Designing a minibinder against a MaoC-like dehydratase domain

A surface that mixes greasy and charged groups poses a chemical problem: a binder must cover the nonpolar side chains without stranding nearby charges away from water, and any backbone it buries needs a hydrogen-bond partner. The target here, the N-terminal of MaoC-like dehydratase domain-containing protein from Betaproteobacteria, presents such a surface across helices, loops and strands.

The target sequence is: MANKTWQFDDFQTGHRFPPSRYSIGAEDSDAFLRTFALGPIRAEPPAAAPTAGESRPVRPVHPTLVASFQPQHAAFAWPTGVLHAREKVRLTAPVYPGEALEATVGVKTKYEKNDRKFVVLEIVVRKLENGADALTVERTLVWPQ

The starting minibinder, 65 residues long, is: DDDDEVEESFRKFAKQAKKLKKKAKKGDLTDEEERQYNRHVRKVKSFRVEKDDDGGPFFVFFFEV

Predicted structure:
Amino acid sequence: MANKTWQFDDFQTGHRFPPSRYSIGAEDSDAFLRTFALGPIRAEPPAAAPTAGESRPVRPVHPTLVASFQPQHAAFAWPTGVLHAREKVRLTAPVYPGEALEATVGVKTKYEKNDRKFVVLEIVVRKLENGADALTVERTLVWPQ
Amino acid sequence: DDDDEVEESFRKFAKQAKKLKKKAKKGDLTDEEERQYNRHVRKVKSFRVEKDDDGGPFFVFFFEV
């Protein structure tokens, strides 16, 4: 089975890639929050103080970490030498460690500017359990001159 | 409100990422810090947090190779 490395001309507006499934483990999430000294985002506040013996509430995964996934596809390889020029990330619902996620990836647009080639991907991350949107990413790739 | 909380968190990430980059230049990273630096910080030249008129924080950042 041959893997094709995609180049700029292979990306066509409206193309949709096979979905990618992933999850983020608690160890990875805790390490990220610890390293960057971050608190929870949109975590449910406790209704009352924890009782003796209760574990601490599970912290949501930071959206930056959720958005950092790289699509994995057996049918093609992502281009080498391409730069991630921009990421626009919008959080729609909190993601918790261990939740099964599915990313759908499509080519939103492509353009050339100042002799450089750009592809904009639209990525929607959904929770598999209920299909709810969790996060969207607009990821811009640029080919070096 | 919740959007303000998200924006504040992205801005804090950006500040901490800049601090980690400075620490990396000094060679002072722990093993865990180095893994996080290489994954999320090393290839990013700048971090900016922007909102648009659609009402919600977007975290926008730029990579360098």
């Amino acid at each position: 089975m041959a893997n094709k490395t995609w180049q700029f001309d292979d990306f066509q507006t409206g193309h949709r890639f096979p979905p990618s499934r992933y999850s983020i483990g608690a160890e990875d999430s805790d390490a990220f929050l610890r390293t960057f000294a971050l608190g929870p985002i949109r975590a449910e506040p406790p209704a009352a103080a924890p009782t003796a013996g209760e574990s601490r509430p599970v912290r949501p995964v930071h959206p930056t970490l959720v958005a950092s996934f790289q699509p994995q596809h057996a049918a093609f390889a992502w281009p080498t030498g391409v730069l991630h020029a921009r990421e626009k990330v919008r959080l729609t619902a909190p993601v918790y460690p261990g939740e099964a996620l599915e990313a759908t990836v499509g080519v939103k647009t492509k353009y050339e500017k100042n002799d450089r080639k750009f592809v904009v991907l639209e990525i929607v991350v959904r929770k598999l359990e209920n299909g709810a949107d969790a996060l969207t990413v607009e990821r811009t790739l640029v080919w070096p001159q | 409100d919740d959007d303000d909380e998200v924006e504040e968190s992205f801005r804090k990430f950006a500040k901490q990422a800049k601090k980690l980059k400075k620490k990396a230049k000094k060679g002072d990273l722990t093993d865990e810090e180095e893994r996080q630096y290489n994954r999320h910080v090393r290839k990013v030249k700048s971090f900016r947090v922007e909102k648009d008129d659609d009402g919600g924080p977007f975290f926008v950042f730029f990579f360098e190779v």

The binder begins with its first and second helices against the region around target Phe32 and Phe36, and its second strand alongside target Glu87 to Val89. Each variant is made from the working design, meaning the best so far, and compared with it. All structures and binding effects described here are computational estimates, which only experiments could confirm.

1. Ala17Val + Pro57Tyr is expected to leave affinity about the same. Binder position 17, in the first helix, only grazes target Phe36 as either alanine or valine. In the second strand, replacing proline frees a backbone NH, and binder Tyr57 forms a backbone hydrogen bond with target Val89. Elsewhere, binder Val6 loses its packing on target Ile41 and Arg42 while Glu5 picks up those partners, so gains and losses may cancel. The starting sequence remains the working design.

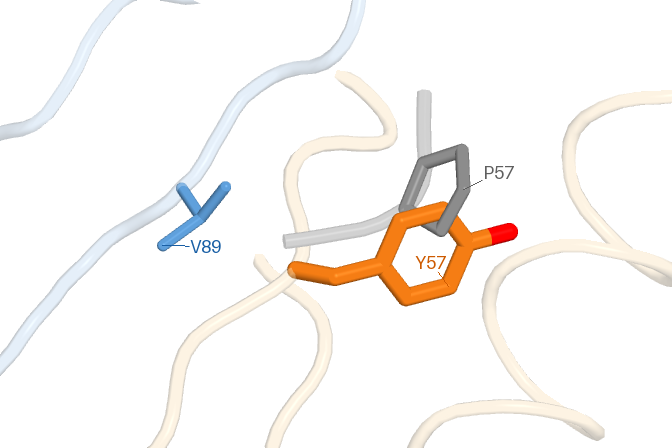
Pro57Tyr beside target Val89, with the old side chain in gray, the new one in orange and the target in blue. In every panel, a dashed line is a polar contact in that particular model; some don't hold up in repeat predictions, and the text doesn't count them.

2. Phe61Asp is expected to reduce affinity sharply. Binder Phe61, in the second strand, packs against target Glu87 and pairs with its backbone. The variant cannot be placed reliably on the target, so its contacts are unknown. Plausibly, aspartate is a poor strand former that also brings a negative charge next to a glutamate. Phe61 stays.

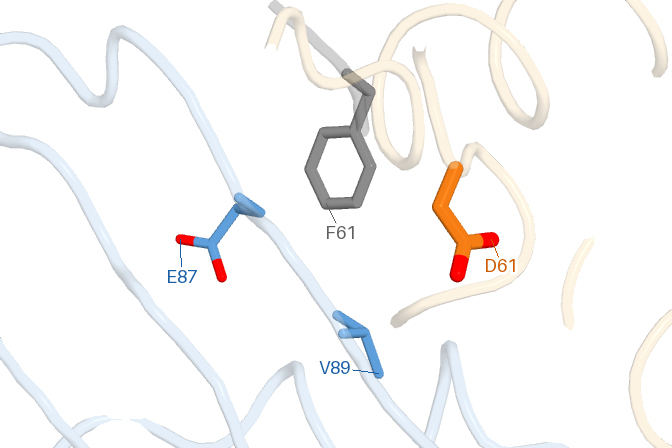
Phe61Asp, overlaid on the working design's pose, with target Glu87 and Val89.

3. Together, Phe13Met + Phe63Pro are expected to hurt. In the first helix, binder Met13 keeps the ring's contacts with target Phe32, Phe36 and Thr64 but misses Leu38. In the second strand, binder Pro63 still meets target His84 but loses Glu87. Proline lacks the backbone NH used in strand pairing, which makes it a reasonable suspect, although the effects of the swaps cannot be separated. Neither is kept.

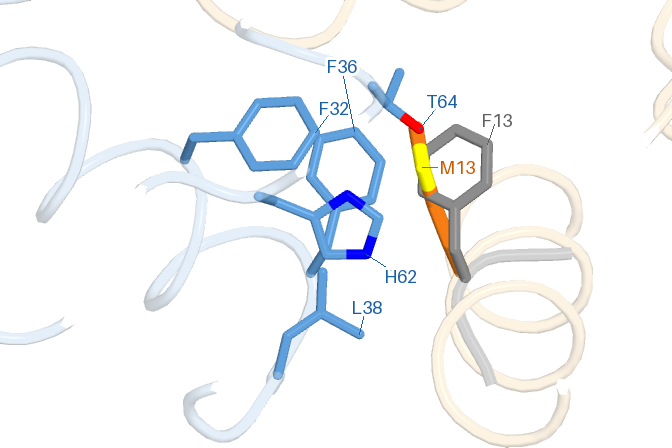
Phe13Met among target Phe32, Phe36, Leu38, His62 and Thr64.

4. With Asp54Glu, predicted affinity hardly moves. The longer side chain in this binder loop turns a glancing contact with target Arg90 into a salt bridge, while binder Val6 loses its packing on target Ile41 and Arg42. An ion pair on a flexible loop may barely repay the cost of shedding water and holding still. The swap is set aside.

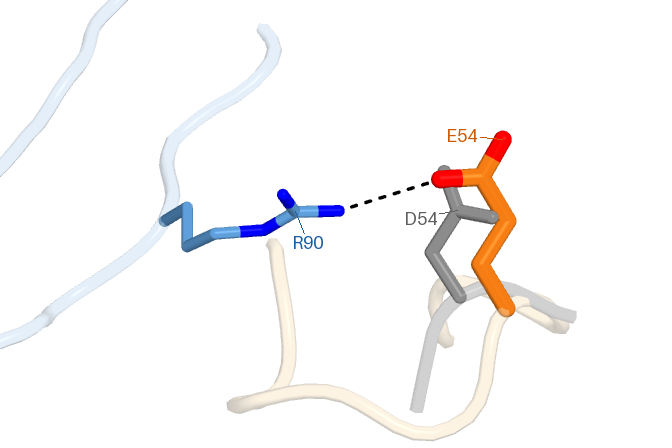
Asp54Glu with target Arg90.

5. Lys12Trp is expected to reduce affinity. Binder Lys12, in the first helix, lies against target Ala37 and Leu38 and donates a hydrogen bond to the Ala37 backbone. Tryptophan keeps Ala37 and reaches target Gly39 and Pro40, but gives up that bond and Leu38; the salt bridge from binder Asp3 to target Arg42 also goes. This target loop seems to prefer a slender chain with a polar tip, and lysine stays.

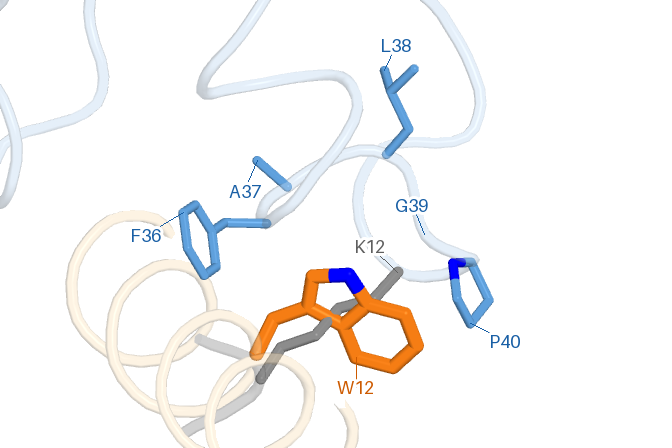
Lys12Trp alongside target Phe36, Ala37, Leu38, Gly39 and Pro40.

6. Gln36Leu + Gly55Tyr is expected neither to help nor to hurt. In the second helix, binder Gln36 rests on target Thr35 and Phe36; leucine keeps Thr35 but exchanges Phe36 for Ala31 and Phe32. In the second strand, binder Tyr55 makes a hydrogen bond through its backbone to target Arg90, which glycine scarcely reached. A salt bridge also appears between binder Asp52 and target Lys88, but packing lost elsewhere may offset these gains. The working design is unchanged.

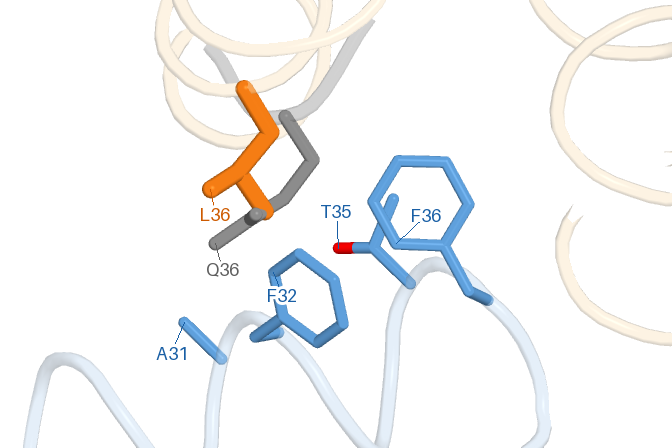
Gln36Leu facing target Ala31, Phe32, Thr35 and Phe36.

7. Little change in affinity is expected from His40Phe. Binder His40, in the second helix, contacts target Phe32, whereas phenylalanine also reaches target Phe36, Thr64, Leu65 and Ser68. A nonpolar ring looks well suited to this patch, and the contacts do not clearly explain why it brings no benefit. Histidine is retained.

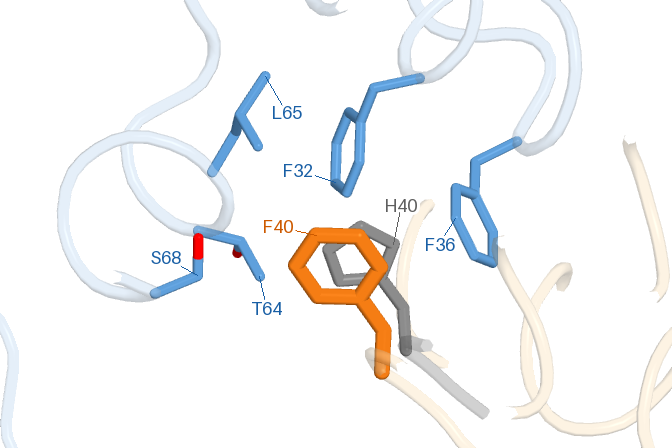
His40Phe with target Phe32, Phe36, Thr64, Leu65 and Ser68.

8. Asp2Ala + Glu5Asp is expected to be roughly neutral. At the start of the first helix, binder Ala2 only brushes target Arg42, where aspartate had packed, and Asp5 loses the faint contact that glutamate had. The salt bridge from binder Asp3 to that arginine disappears too, suggesting that this acidic tip contributes little. Neither swap is carried forward.

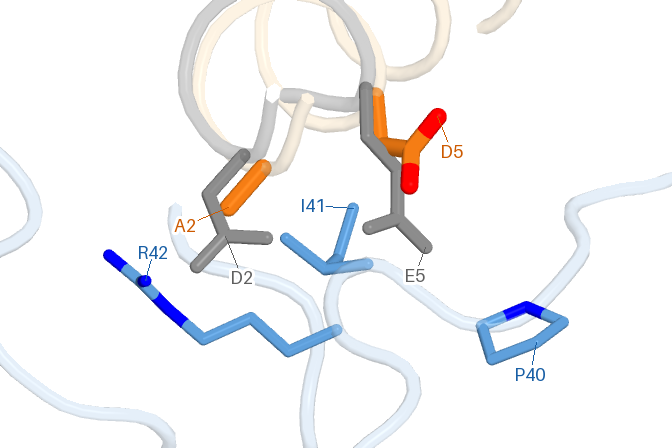
Asp2Ala + Glu5Asp near target Pro40, Ile41 and Arg42.

9. For Phe13Lys, the expected affinity is about that of the working design. Binder Lys13 lies against target Phe32, Phe36, Leu38 and Thr64, just as the ring did. Its methylene chain probably supplies the nonpolar surface while its charged end stays near water. An aromatic ring thus appears dispensable here, which adds to the suspicion of proline in variant 3 without proving it responsible. Phe13 remains.

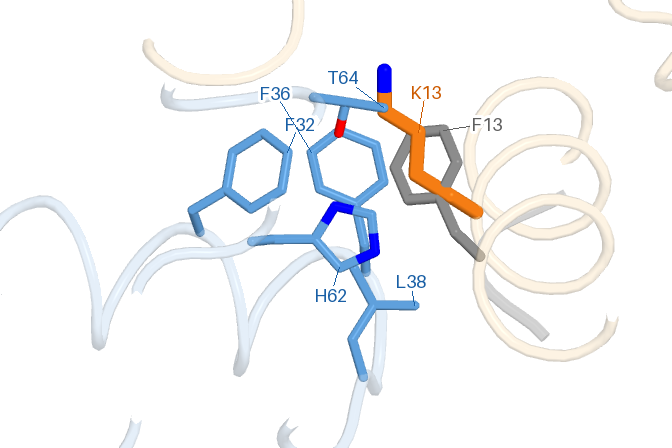
Phe13Lys among target Phe32, Phe36, Leu38, His62 and Thr64.

10. Phe10Asp is expected to hurt. Binder Phe10 projects from the first helix onto target His62 and Pro63, whereas aspartate only skims His62 and Thr64. Binder Asp3 and Val6 also let go of target Arg42. A short, charged side chain probably cannot replace the broad face that the ring offers to histidine and proline. The swap is rejected.

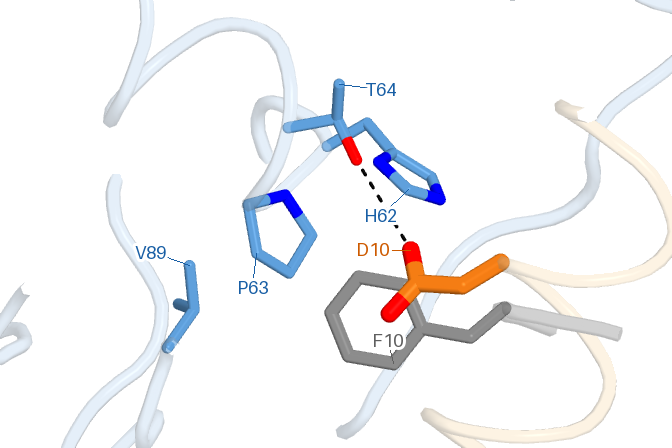
Phe10Asp beside target His62, Pro63, Thr64 and Val89.

11. Phe10Ser + Gly55Tyr is expected to reduce affinity greatly. No dependable bound arrangement emerges, so the new contacts cannot be read. Serine removes the binder ring that covered target His62 and Pro63, and tyrosine adds bulk near target Arg90. Because Gly55Tyr is tolerated in variant 6 and losing Phe10 is costly in variant 10, serine is the likelier cause, though it is not tested alone. Both swaps are dropped.

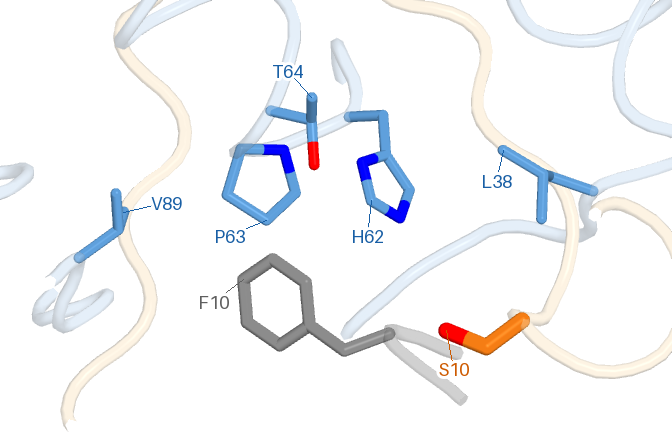
Phe10Ser, overlaid on the working design's pose, with target Leu38, His62, Pro63, Thr64 and Val89.

12. Phe58Val is expected to enhance affinity. This residue in the binder's second strand sits against target Lys88 and Arg90 before and after, so its partners do not explain the gain. One possibility is that valine, whose β-branched shape favors strands, steadies the pairing segment while still meeting the aliphatic stems of those side chains. This variant becomes the working design.

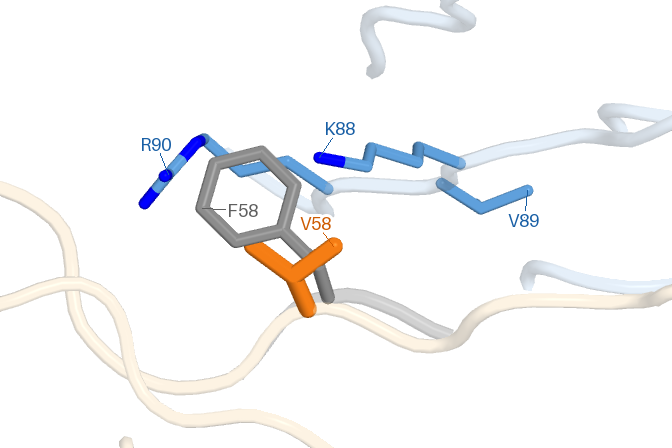
Phe58Val alongside target Lys88, Val89 and Arg90.

13. The pair Glu5Gln + Glu32Phe is expected to hurt. Binder Gln5 packs against target Arg42 and hydrogen-bonds to its backbone, where glutamate made only light contact. At binder position 32, in the second helix, phenylalanine touches target Ala31 and Arg34 but cannot keep glutamate's salt bridge to Arg34. That loss may outweigh the new bond, although neither swap is isolated. The working design keeps both glutamates.

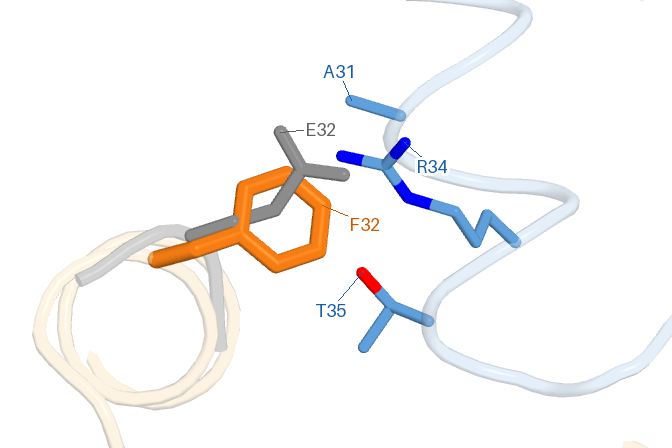
Glu32Phe facing target Ala31, Arg34 and Thr35.

14. Arg39Lys is expected to make no appreciable difference. In the current working design, binder Arg39 in the second helix is only just within reach of target Asp28, and lysine finds no lasting partner. The swap preserves the charge and seems to have little contact to lose. Arginine stays.

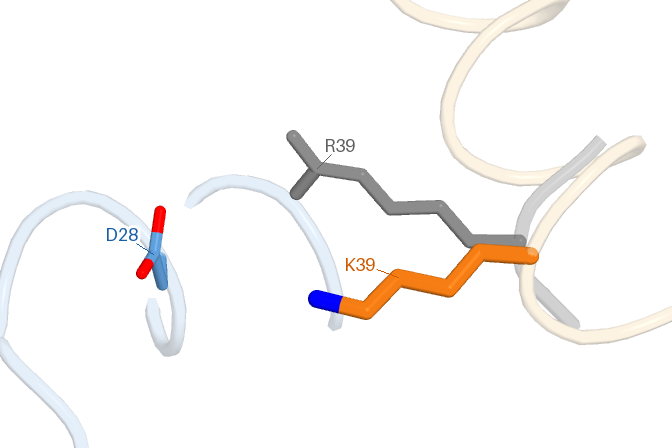
Arg39Lys with target Asp28.

15. Lys12Pro is expected to hurt badly. Binder Pro12 merely grazes target Phe36 and Ala37, losing lysine's packing and its hydrogen bond to the Ala37 backbone. The bond from binder Ser9 to target His62 is lost as well. Like tryptophan, proline forfeits the polar link to the target loop, and it probably also distorts the first helix, which would account for the larger penalty. Lys12 is retained.

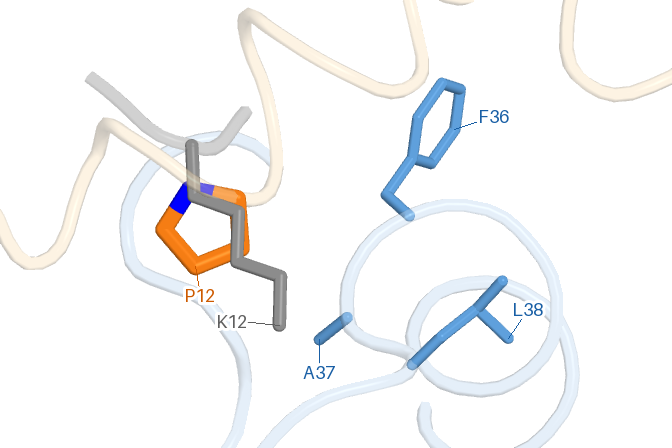
Lys12Pro beside target Phe36, Ala37 and Leu38.

16. Gln36Met + Phe59Leu is expected to help. Binder Met36 keeps glutamine's contacts with target Thr35 and Phe36 and adds Ala31 and Phe32, while binder His40 gains target Leu65. The flexible, nonpolar methionine may suit this patch because it spans it, whereas leucine in variant 6 gave up target Phe36. In the second strand, binder Leu59 preserves the backbone hydrogen bond to target Val89. Either swap could supply the benefit, and both join the working design.

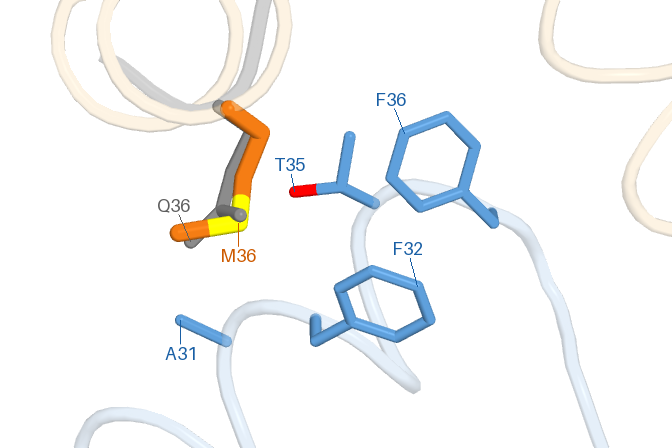
Gln36Met facing target Ala31, Phe32, Thr35 and Phe36.

The best design overall carries Gln36Met + Phe58Val + Phe59Leu. It is predicted to bind better than the starting design, and its interface is modelled with confidence.

Its sequence is: DDDDEVEESFRKFAKQAKKLKKKAKKGDLTDEEERMYNRHVRKVKSFRVEKDDDGGPVLVFFFEV

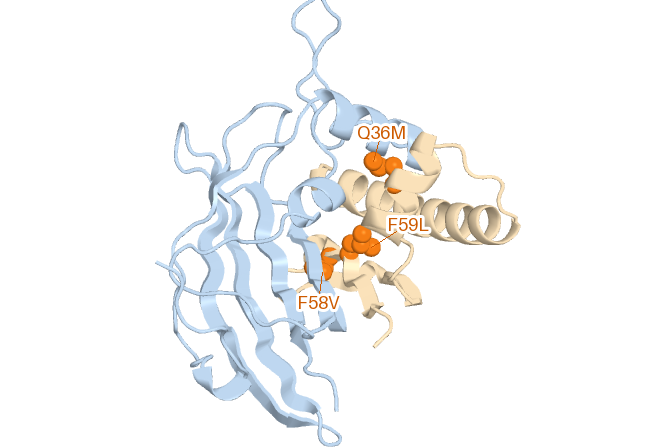
The whole final complex, with the target in pale blue, the binder in pale orange and the side chains that differ from the start as orange spheres.

The predictions favor a binder that combines strand pairing with helical packing. Along the strand, binder Leu59, Phe61 and Phe63 form backbone hydrogen bonds with target Val89, Glu87 and Ala85, respectively. Nonpolar, strand-compatible side chains appear to suit this segment, with valine preferred to phenylalanine at binder position 58. Aspartate at 61 is strongly disfavored, and proline at 63 is suspect.

On the binder's helices, the predictions favor a large nonpolar ring at 10 against target His62 and Pro63, and lysine at 12 to reach the backbone of target Ala37. Binder position 13 accepts either phenylalanine or lysine across target Phe32, Phe36 and Leu38. Methionine at binder position 36, over the target's aromatic patch, and glutamate at binder position 32, opposite target Arg34, are supported only by paired swaps. The helical changes to avoid are small polar or acidic residues at 10 and tryptophan or proline at 12. Extra contacts alone, whether a salt bridge from binder position 54 or wider packing at 40, are not enough to enhance predicted affinity.